The target was a virulence factor domain-containing protein from Actinomycetota.

Target sequence: MSRRRTAELVVIWWRDIPAQVNAQLGRERHQIVLPERFQRAIDRAKRKAGITTAAADVAQWRRRSRPLTGDPAEAAAGEARRLEELYDRSRLARIAANGGHDPAGAESPHDTAPAASSPTPPSPEEIP

Starting nanobody, numbered sequentially along the chain: EVQLVESGGGLVQAGGSLRLSCVASGISDSSHYMAWYRQPPGNERDWVATIRPSGITTADSVKGRFTVSRDNAKNTLYLQMNSLEPEDTATYYCWDMWDIIWGQGTLVTVSS

Backbone model:
């Protein structure tokens, strides 16, 4: 059998704010949505950035992935805990106040070796 | 891989109702975050409603007329549209946060 079943850990970001951790092996999926304070930070960041259209909003979502080792469910839980610790309330507040950009130039693990990222959402003209 | 397919669009008179469906295939569980958007002719795509773990949010322009629901067993997101107005004419799209993808769209035309 081919080795198409590579385990993958994915973090979904709105600019520099994480929202969700996904782990996948084949069709096995483990999805952890980060605590509500992350979505509130994203909502505030959208306002600060002047993002008023659906197209502009959707363009900010990024999918950053990397290979994972070990159990996908445990990897997802571990990454979620790491993100919750790294992005405490004061850090989220500063990022949100800066339109979703991390003023410290945050160096998250996903920035060092992004796997094949999600494409830019299609423009309205590309959808029939 | 994962595909989103919208259906249920069509022609309807003002004051009428339609129910749109978005079937997510290629996965075993529904995404926690899904949304409906619409694109009126000649305009940009507008947000309509979002379903997420904390609940459902709906755009002010359709609040009270449009209702979102989900059947997790069928991986299907629904948009119930009541009291339709000509201004609701648009292609309606489903969006999924897991893969950051759009469906192909379903056209709703509301005649006066």
């Amino acid at each position: 059998m081919s080795r198409r079943r590579t385990a993958e850990l994915v973090v979904i970001w709105w600019r520099d704010i994480p929202a969700q951790v996904n782990a996948q092996l084949g069709r096995e999926r483990h999805q952890i949505v980060l605590p509500e304070r992350f979505q509130r930070a994203i909502d505030r960041a959208k306002r600060k950035a002047g993002i008023t259209t659906a197209a502009a909003d959707v363009a900010q979502w990024r999918r950053r992935s990397r290979p994972l080792t070990g159990d996908p469910a445990e990897a997802a839980a571990g990454e979620a805990r790491r993100l919750e610790e790294l992005y405490d309330r004061s850090r989220l507040a500063r990022i949100a106040a800066n339109g979703g950009h991390d003023p410290a130039g945050a160096e998250s693990p996903h920035d060092t070796a992004p796997a094949a990222s999600s494409p830019t959402p299609p423009s309205p003209e590309e959808i029939p | 891989e994962v595909q989103l397919v919208e259906s249920g669009g069509g022609l309807v008179q003002a004051g009428g109702s339609l129910r749109l469906s978005c079937v997510a295939s290629g996965i075993s569980d529904s995404s926690h975050y899904m949304a409906w958007y619409r694109q009126p002719p000649g305009n940009e795509r507008d947000w309509v409603a979002t379903i997420r773990p904390s609940g459902i949010t709906t755009a002010d322009s359709v609040k009270g007329r449009f209702t979102v629901s989900r059947d997790n067993a069928k991986n299907t997101l629904y948009l119930q549209m009541n009291s339709l107005e000509p201004e609701d004419t648009a292609t309606y799209y489903c969006w999924d946060m897991w893969d950051i993808i759009w469906g192909q769209g379903t056209l709703v035309t509301v005649s006066s």

All structures and effects described here were computational predictions of the binding interface, not measurements.

Given D99Q, the first mutant was expected to fall short of the template, the best design so far, in binding the target. The binder's CDR3 Asp99 had formed salt bridges with target Arg29 and Arg63. With neutral glutamine no reliable pose emerged, suggesting that a negative charge suited this basic patch.

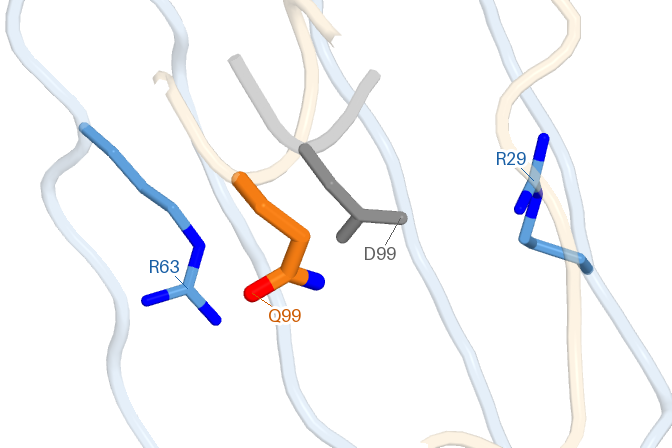
D99Q beside target Arg29 and Arg63, with the old side chain gray, the new one orange and target residues blue. Throughout, dashed lines are the polar contacts of just the one model drawn; the text follows the consensus of the predictions, so the two can differ.

G26R+S31T+I100A greatly impaired predicted binding and left the placement uncertain. The binder's Gly26 and Ser31 had only grazed the target, whereas its Ile100 had rested against target Ile12, Trp61, Arg62 and Arg63. Shrinking that side chain was a plausible cause, though not an isolated one.

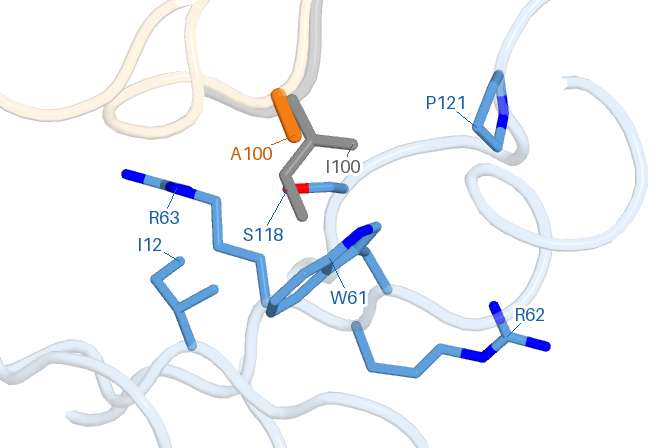
I100A, overlaid on the template's pose, near target Ile12, Trp61, Arg62 and Arg63.

Upon I100F, the modelled complex formed far less readily, again without a dependable pose. Phenylalanine kept the position hydrophobic, so the site beside target Ile12 and Trp61 probably required isoleucine's size and shape too.

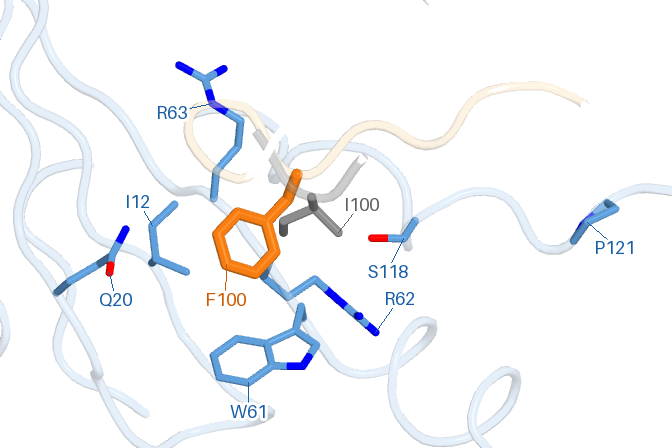
I100F among target Ile12, Trp61, Arg62 and Arg63.

Introducing P53Q into CDR2 raised the predicted affinity, and this mutant became the template. The binder's proline had packed against target Val33, which glutamine only brushed. The contacts did not explain the gain.

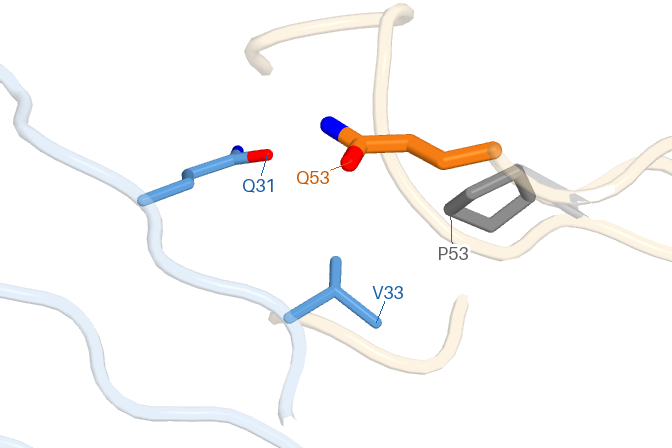
P53Q near target Gln31 and Val33.

The model suggested that H32D+M97L+W98Y enhanced recognition, and all three mutations were carried forward. In the binder, Asp32 replaced histidine's hydrogen bond to target Gln31 with one involving backbone, and Ser30 gained another. Leu97 preserved methionine's packing against target Ile12, Gln20 and Trp61. Tyr98 covered target Asn22, Arg29 and Gln31 as tryptophan had, adding a hydrogen bond to Gln24. Extra polar bonds without lost packing may have helped, but no single mutation could be credited.

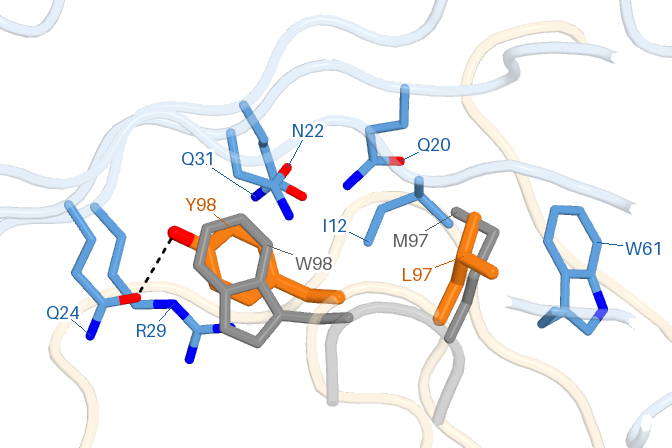
W98Y and M97L with target Ile12, Gln20, Asn22, Gln24, Arg29, Gln31 and Trp61.

Following L97V, the binder was predicted to hold the target much less tightly. The shorter valine still reached target Trp61 but no longer Ile12 or Gln20. The pose shifted, and contacts in CDR1 and CDR2 were lost, including the salt bridge from binder Arg52 to target Glu36. Leucine's reach apparently helped seat the whole nanobody.

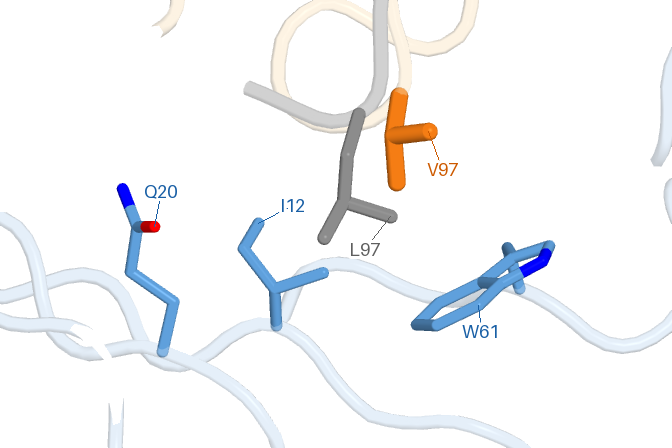
L97V facing target Ile12, Gln20 and Trp61.

Given D29G+D96N+L97F, the mutant was expected to fall far below the template, and it had no trustworthy pose. The binder's Asp29 and Asp96 had made little steady contact with the target. Phenylalanine may have crowded the space Leu97 filled beside target Ile12 and Trp61, although removing two charges could also have mattered.

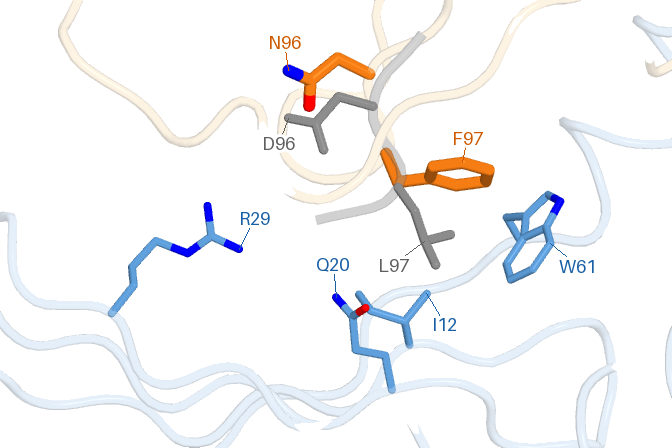
L97F and D96N with target Ile12, Gln20, Arg29 and Trp61.

D29L+Q53R+S54D severely weakened predicted binding, and the complex could not be modelled with confidence. The binder's Asp29 and Gln53 had been marginal contacts, but its Ser54 had hydrogen-bonded to target Glu36. Aspartate there would bring like charges together, one possible reason for the loss.

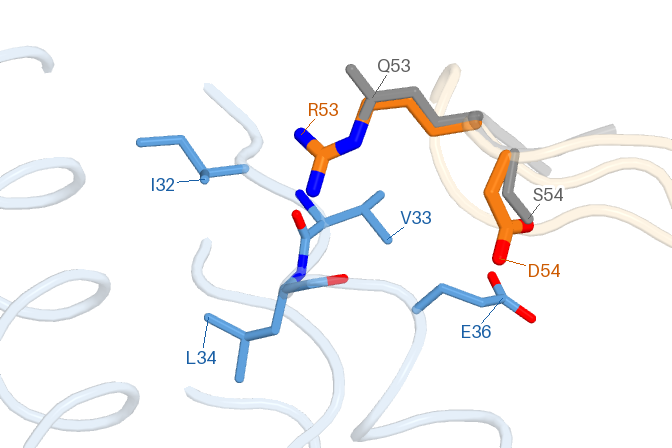
Q53R and S54D, overlaid on the template's pose, near target Val33 and Glu36.

Upon D32G+S54R, the modelled complex formed about as readily, and the template was retained. The binder's Gly32 nearly lost touch with target Gln31, and its Arg54 lay against target Glu36 without serine's hydrogen bond. Binder Asp99 gained a salt bridge to target Arg63, while hydrogen bonds to target Gln31 and Gln39 disappeared elsewhere. Gains and losses may have cancelled.

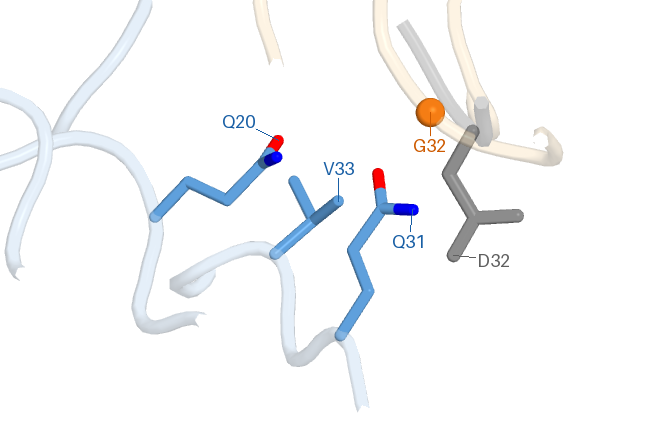
D32G near target Gln20, Gln31 and Val33.

Introducing D32P+D99Q sharply lowered the predicted affinity and left no credible pose. Proline lacks an amide hydrogen and restricts the chain, which could have disrupted the backbone hydrogen bond between binder position 32 and target Gln31. D99Q, already unfavorable alone, also removed the charge paired with target Arg29.

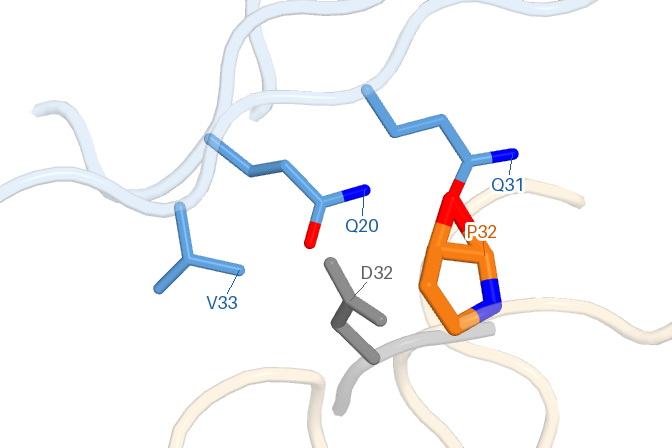
D32P near target Gln20, Gln31 and Val33.

The model suggested that I27W+Y98Q hindered recognition. The binder's Trp27 spread over target Gln24, Arg27 and Arg29, where isoleucine had met only Arg29. Its Gln98 gave up tyrosine's bond to target Gln24 but hydrogen-bonded to Asn22, Arg29, Gln31 and Arg63. In the shifted pose, CDR1 gained polar contacts while binder Arg52 lost its salt bridge to target Glu36. The new bonds apparently did not make up for that loss or for the missing aromatic ring.

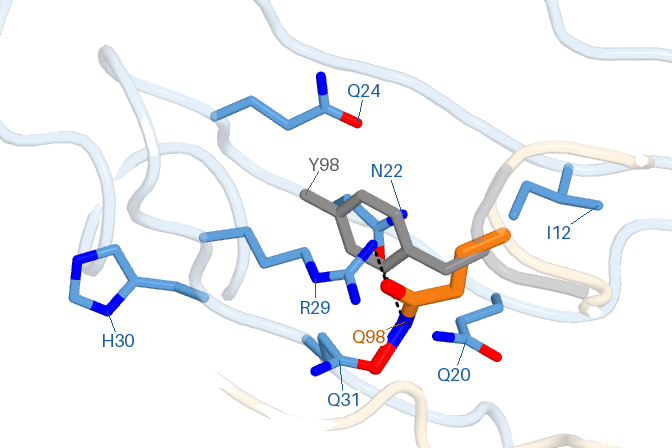
Y98Q with target Gln20, Asn22, Gln24, Arg29 and Gln31.

Following I27W+Q53P, the binder was predicted to hold the target more tightly, and this mutant became the template. Binder Trp27 again covered target Gln24, Arg27 and Arg29, and the restored Pro53 packed against target Val33. As the pose shifted, binder Ser28 hydrogen-bonded to target Glu28, and binder Asp29 and Ser31 engaged target Arg29. Binder Asp99 lost its salt bridge to that arginine, and Arg52 its hydrogen bond to target Gln39. Tryptophan's broad face plausibly anchored CDR1, pointing to Y98Q as the preceding mutant's liability, although I27W was never tested alone.

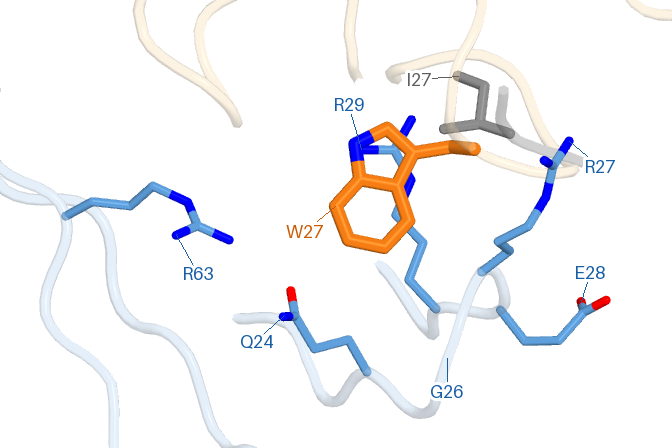
I27W with target Gln24, Arg27, Glu28 and Arg29.

Given S28D+W95F, the mutant was expected to bind far more weakly than the template, with its placement unresolved. The binder's Ser28 had hydrogen-bonded to target Glu28 and the Arg27 backbone, and its Trp95 had packed against target Val58 and Trp61. Aspartate could have repelled the glutamate, and phenylalanine offered less hydrophobic surface.

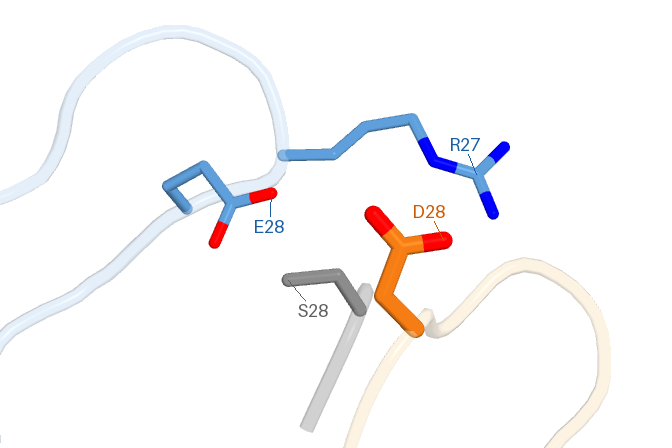
S28D, overlaid on the template's pose, beside target Arg27 and Glu28.

S30I+D99W strongly impaired predicted binding. The binder's Ile30 lost serine's backbone hydrogen bond to target Gln31. Its Trp99 packed against target Arg63, which aspartate had only skimmed in this template. The pose moved, and binder Trp27 and Asp29 both let go of target Arg29, so the added bulk seemed to have disturbed CDR1's grip.

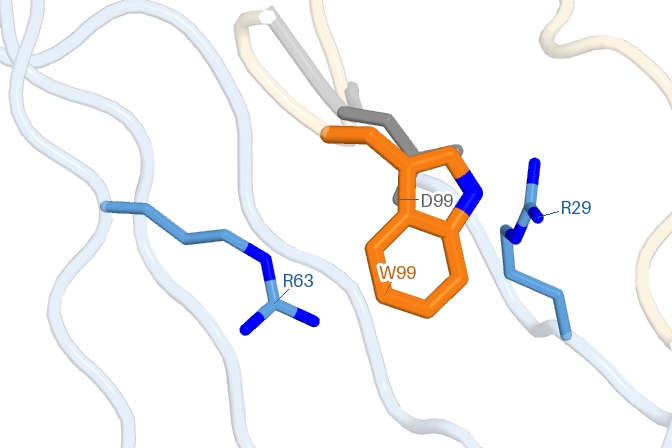
D99W beside target Arg29 and Arg63.

Upon D32E+Y33P+R52Y, the modelled complex formed much less readily and had no settled pose. The binder's Asp32 had engaged target Gln31, its Tyr33 target Val33 and Gln39, and its Arg52 target Glu36 and Gln39. Losing both an aromatic contact and a salt bridge could explain the drop, but the individual contributions were unknown.

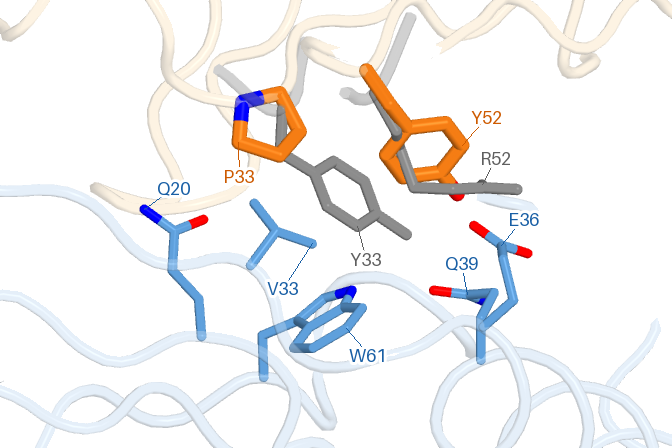
Y33P and R52Y, overlaid on the template's pose, with target Val33, Glu36 and Gln39.

Introducing D32N kept the predicted affinity about level, and the template stood. The binder's asparagine retained both the packing and the backbone hydrogen bond with target Gln31, while its Tyr98 picked up a contact with target Ile12. A charge at position 32 therefore appeared unnecessary.

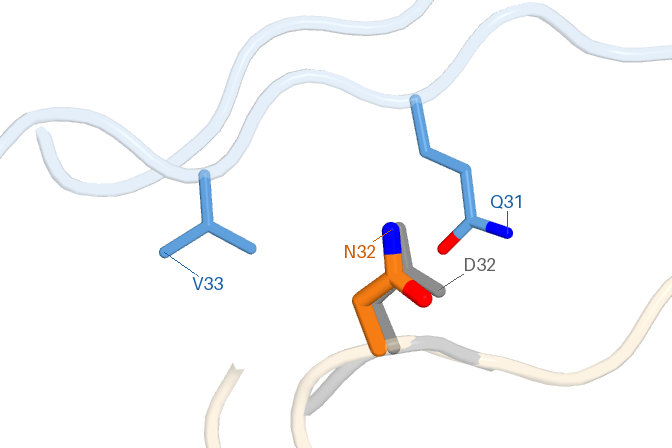
D32N beside target Gln31 and Val33.

The model suggested that Y33L+R52N+Y98E greatly hindered recognition, and it gave no convincing pose. In the binder, Leu33 could not reproduce tyrosine's hydrogen bond to target Gln39, nor Asn52 the salt bridge to target Glu36. Glu98 lacked the ring that had covered target Asn22, Gln24 and Arg29. Any of these losses might have been responsible.

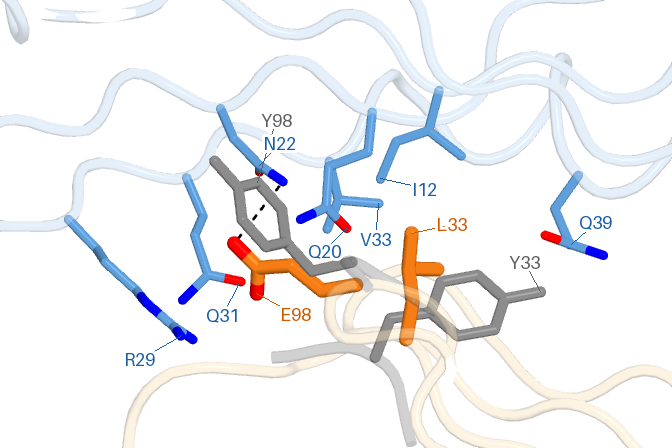
Y98E and Y33L with target Asn22, Arg29, Gln31, Val33 and Gln39.

Following S31A, the binder was predicted to hold the target about as tightly, and the mutation was not adopted. Alanine lost serine's hydrogen bond to target Arg29, but binder Asp99 regained its salt bridge there and Tyr98 added a backbone hydrogen bond to target Asn22. The serine hydroxyl seemed dispensable.

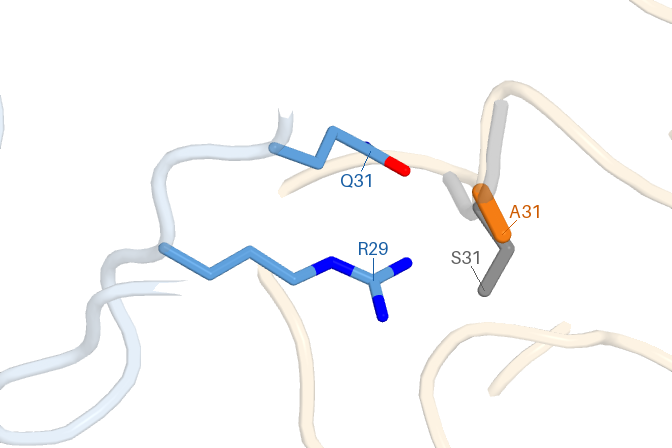
S31A near target Arg29 and Gln31.

The best design overall thus carried I27W+H32D+M97L+W98Y, with position 53 back at its original proline. It had a confidently modelled interface and was predicted to bind far better than the starting nanobody.

Final sequence: EVQLVESGGGLVQAGGSLRLSCVASGWSDSSDYMAWYRQPPGNERDWVATIRPSGITTADSVKGRFTVSRDNAKNTLYLQMNSLEPEDTATYYCWDLYDIIWGQGTLVTVSS

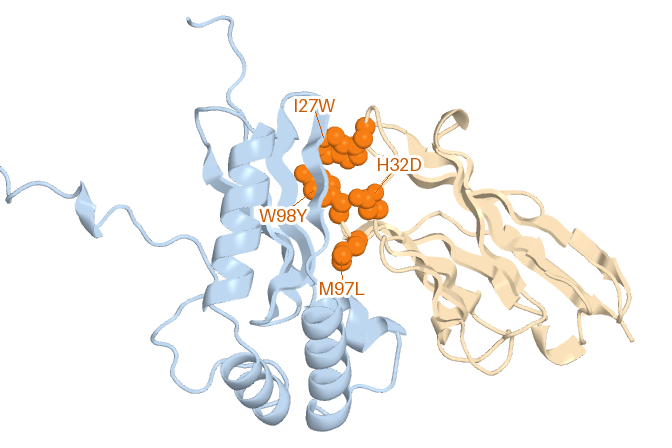
The final complex, with the target pale blue, the binder pale orange and side chains that differ from the start as orange spheres.

The predictions favored a closely fitted hydrophobic center against target Ile12, Val58 and Trp61, supplied by binder Trp95, Leu97 and Ile100 with framework Trp102 alongside. Valine at 97 and phenylalanine at 100 were each costly alone, so shape seemed to matter as much as hydrophobicity. Next to this center, the favored designs laid aromatic rings, binder Trp27 and Tyr98, over the target's long polar side chains, notably Gln24 and Arg29.

Around these, the predictions favored matched polar partners: binder Ser28 for target Glu28, binder Asp29 and Asp99 near target Arg29, binder Tyr33 for target Gln39, and binder Arg52 and Ser54 for target Glu36. Binder position 31 tolerated alanine, and position 32 took aspartate or asparagine about equally. Removing the charge at 99 was disfavored. So, on the weaker evidence of combined mutations, were acidic residues facing the target's glutamates, proline at 32 or 33, and loss of the ring at 98.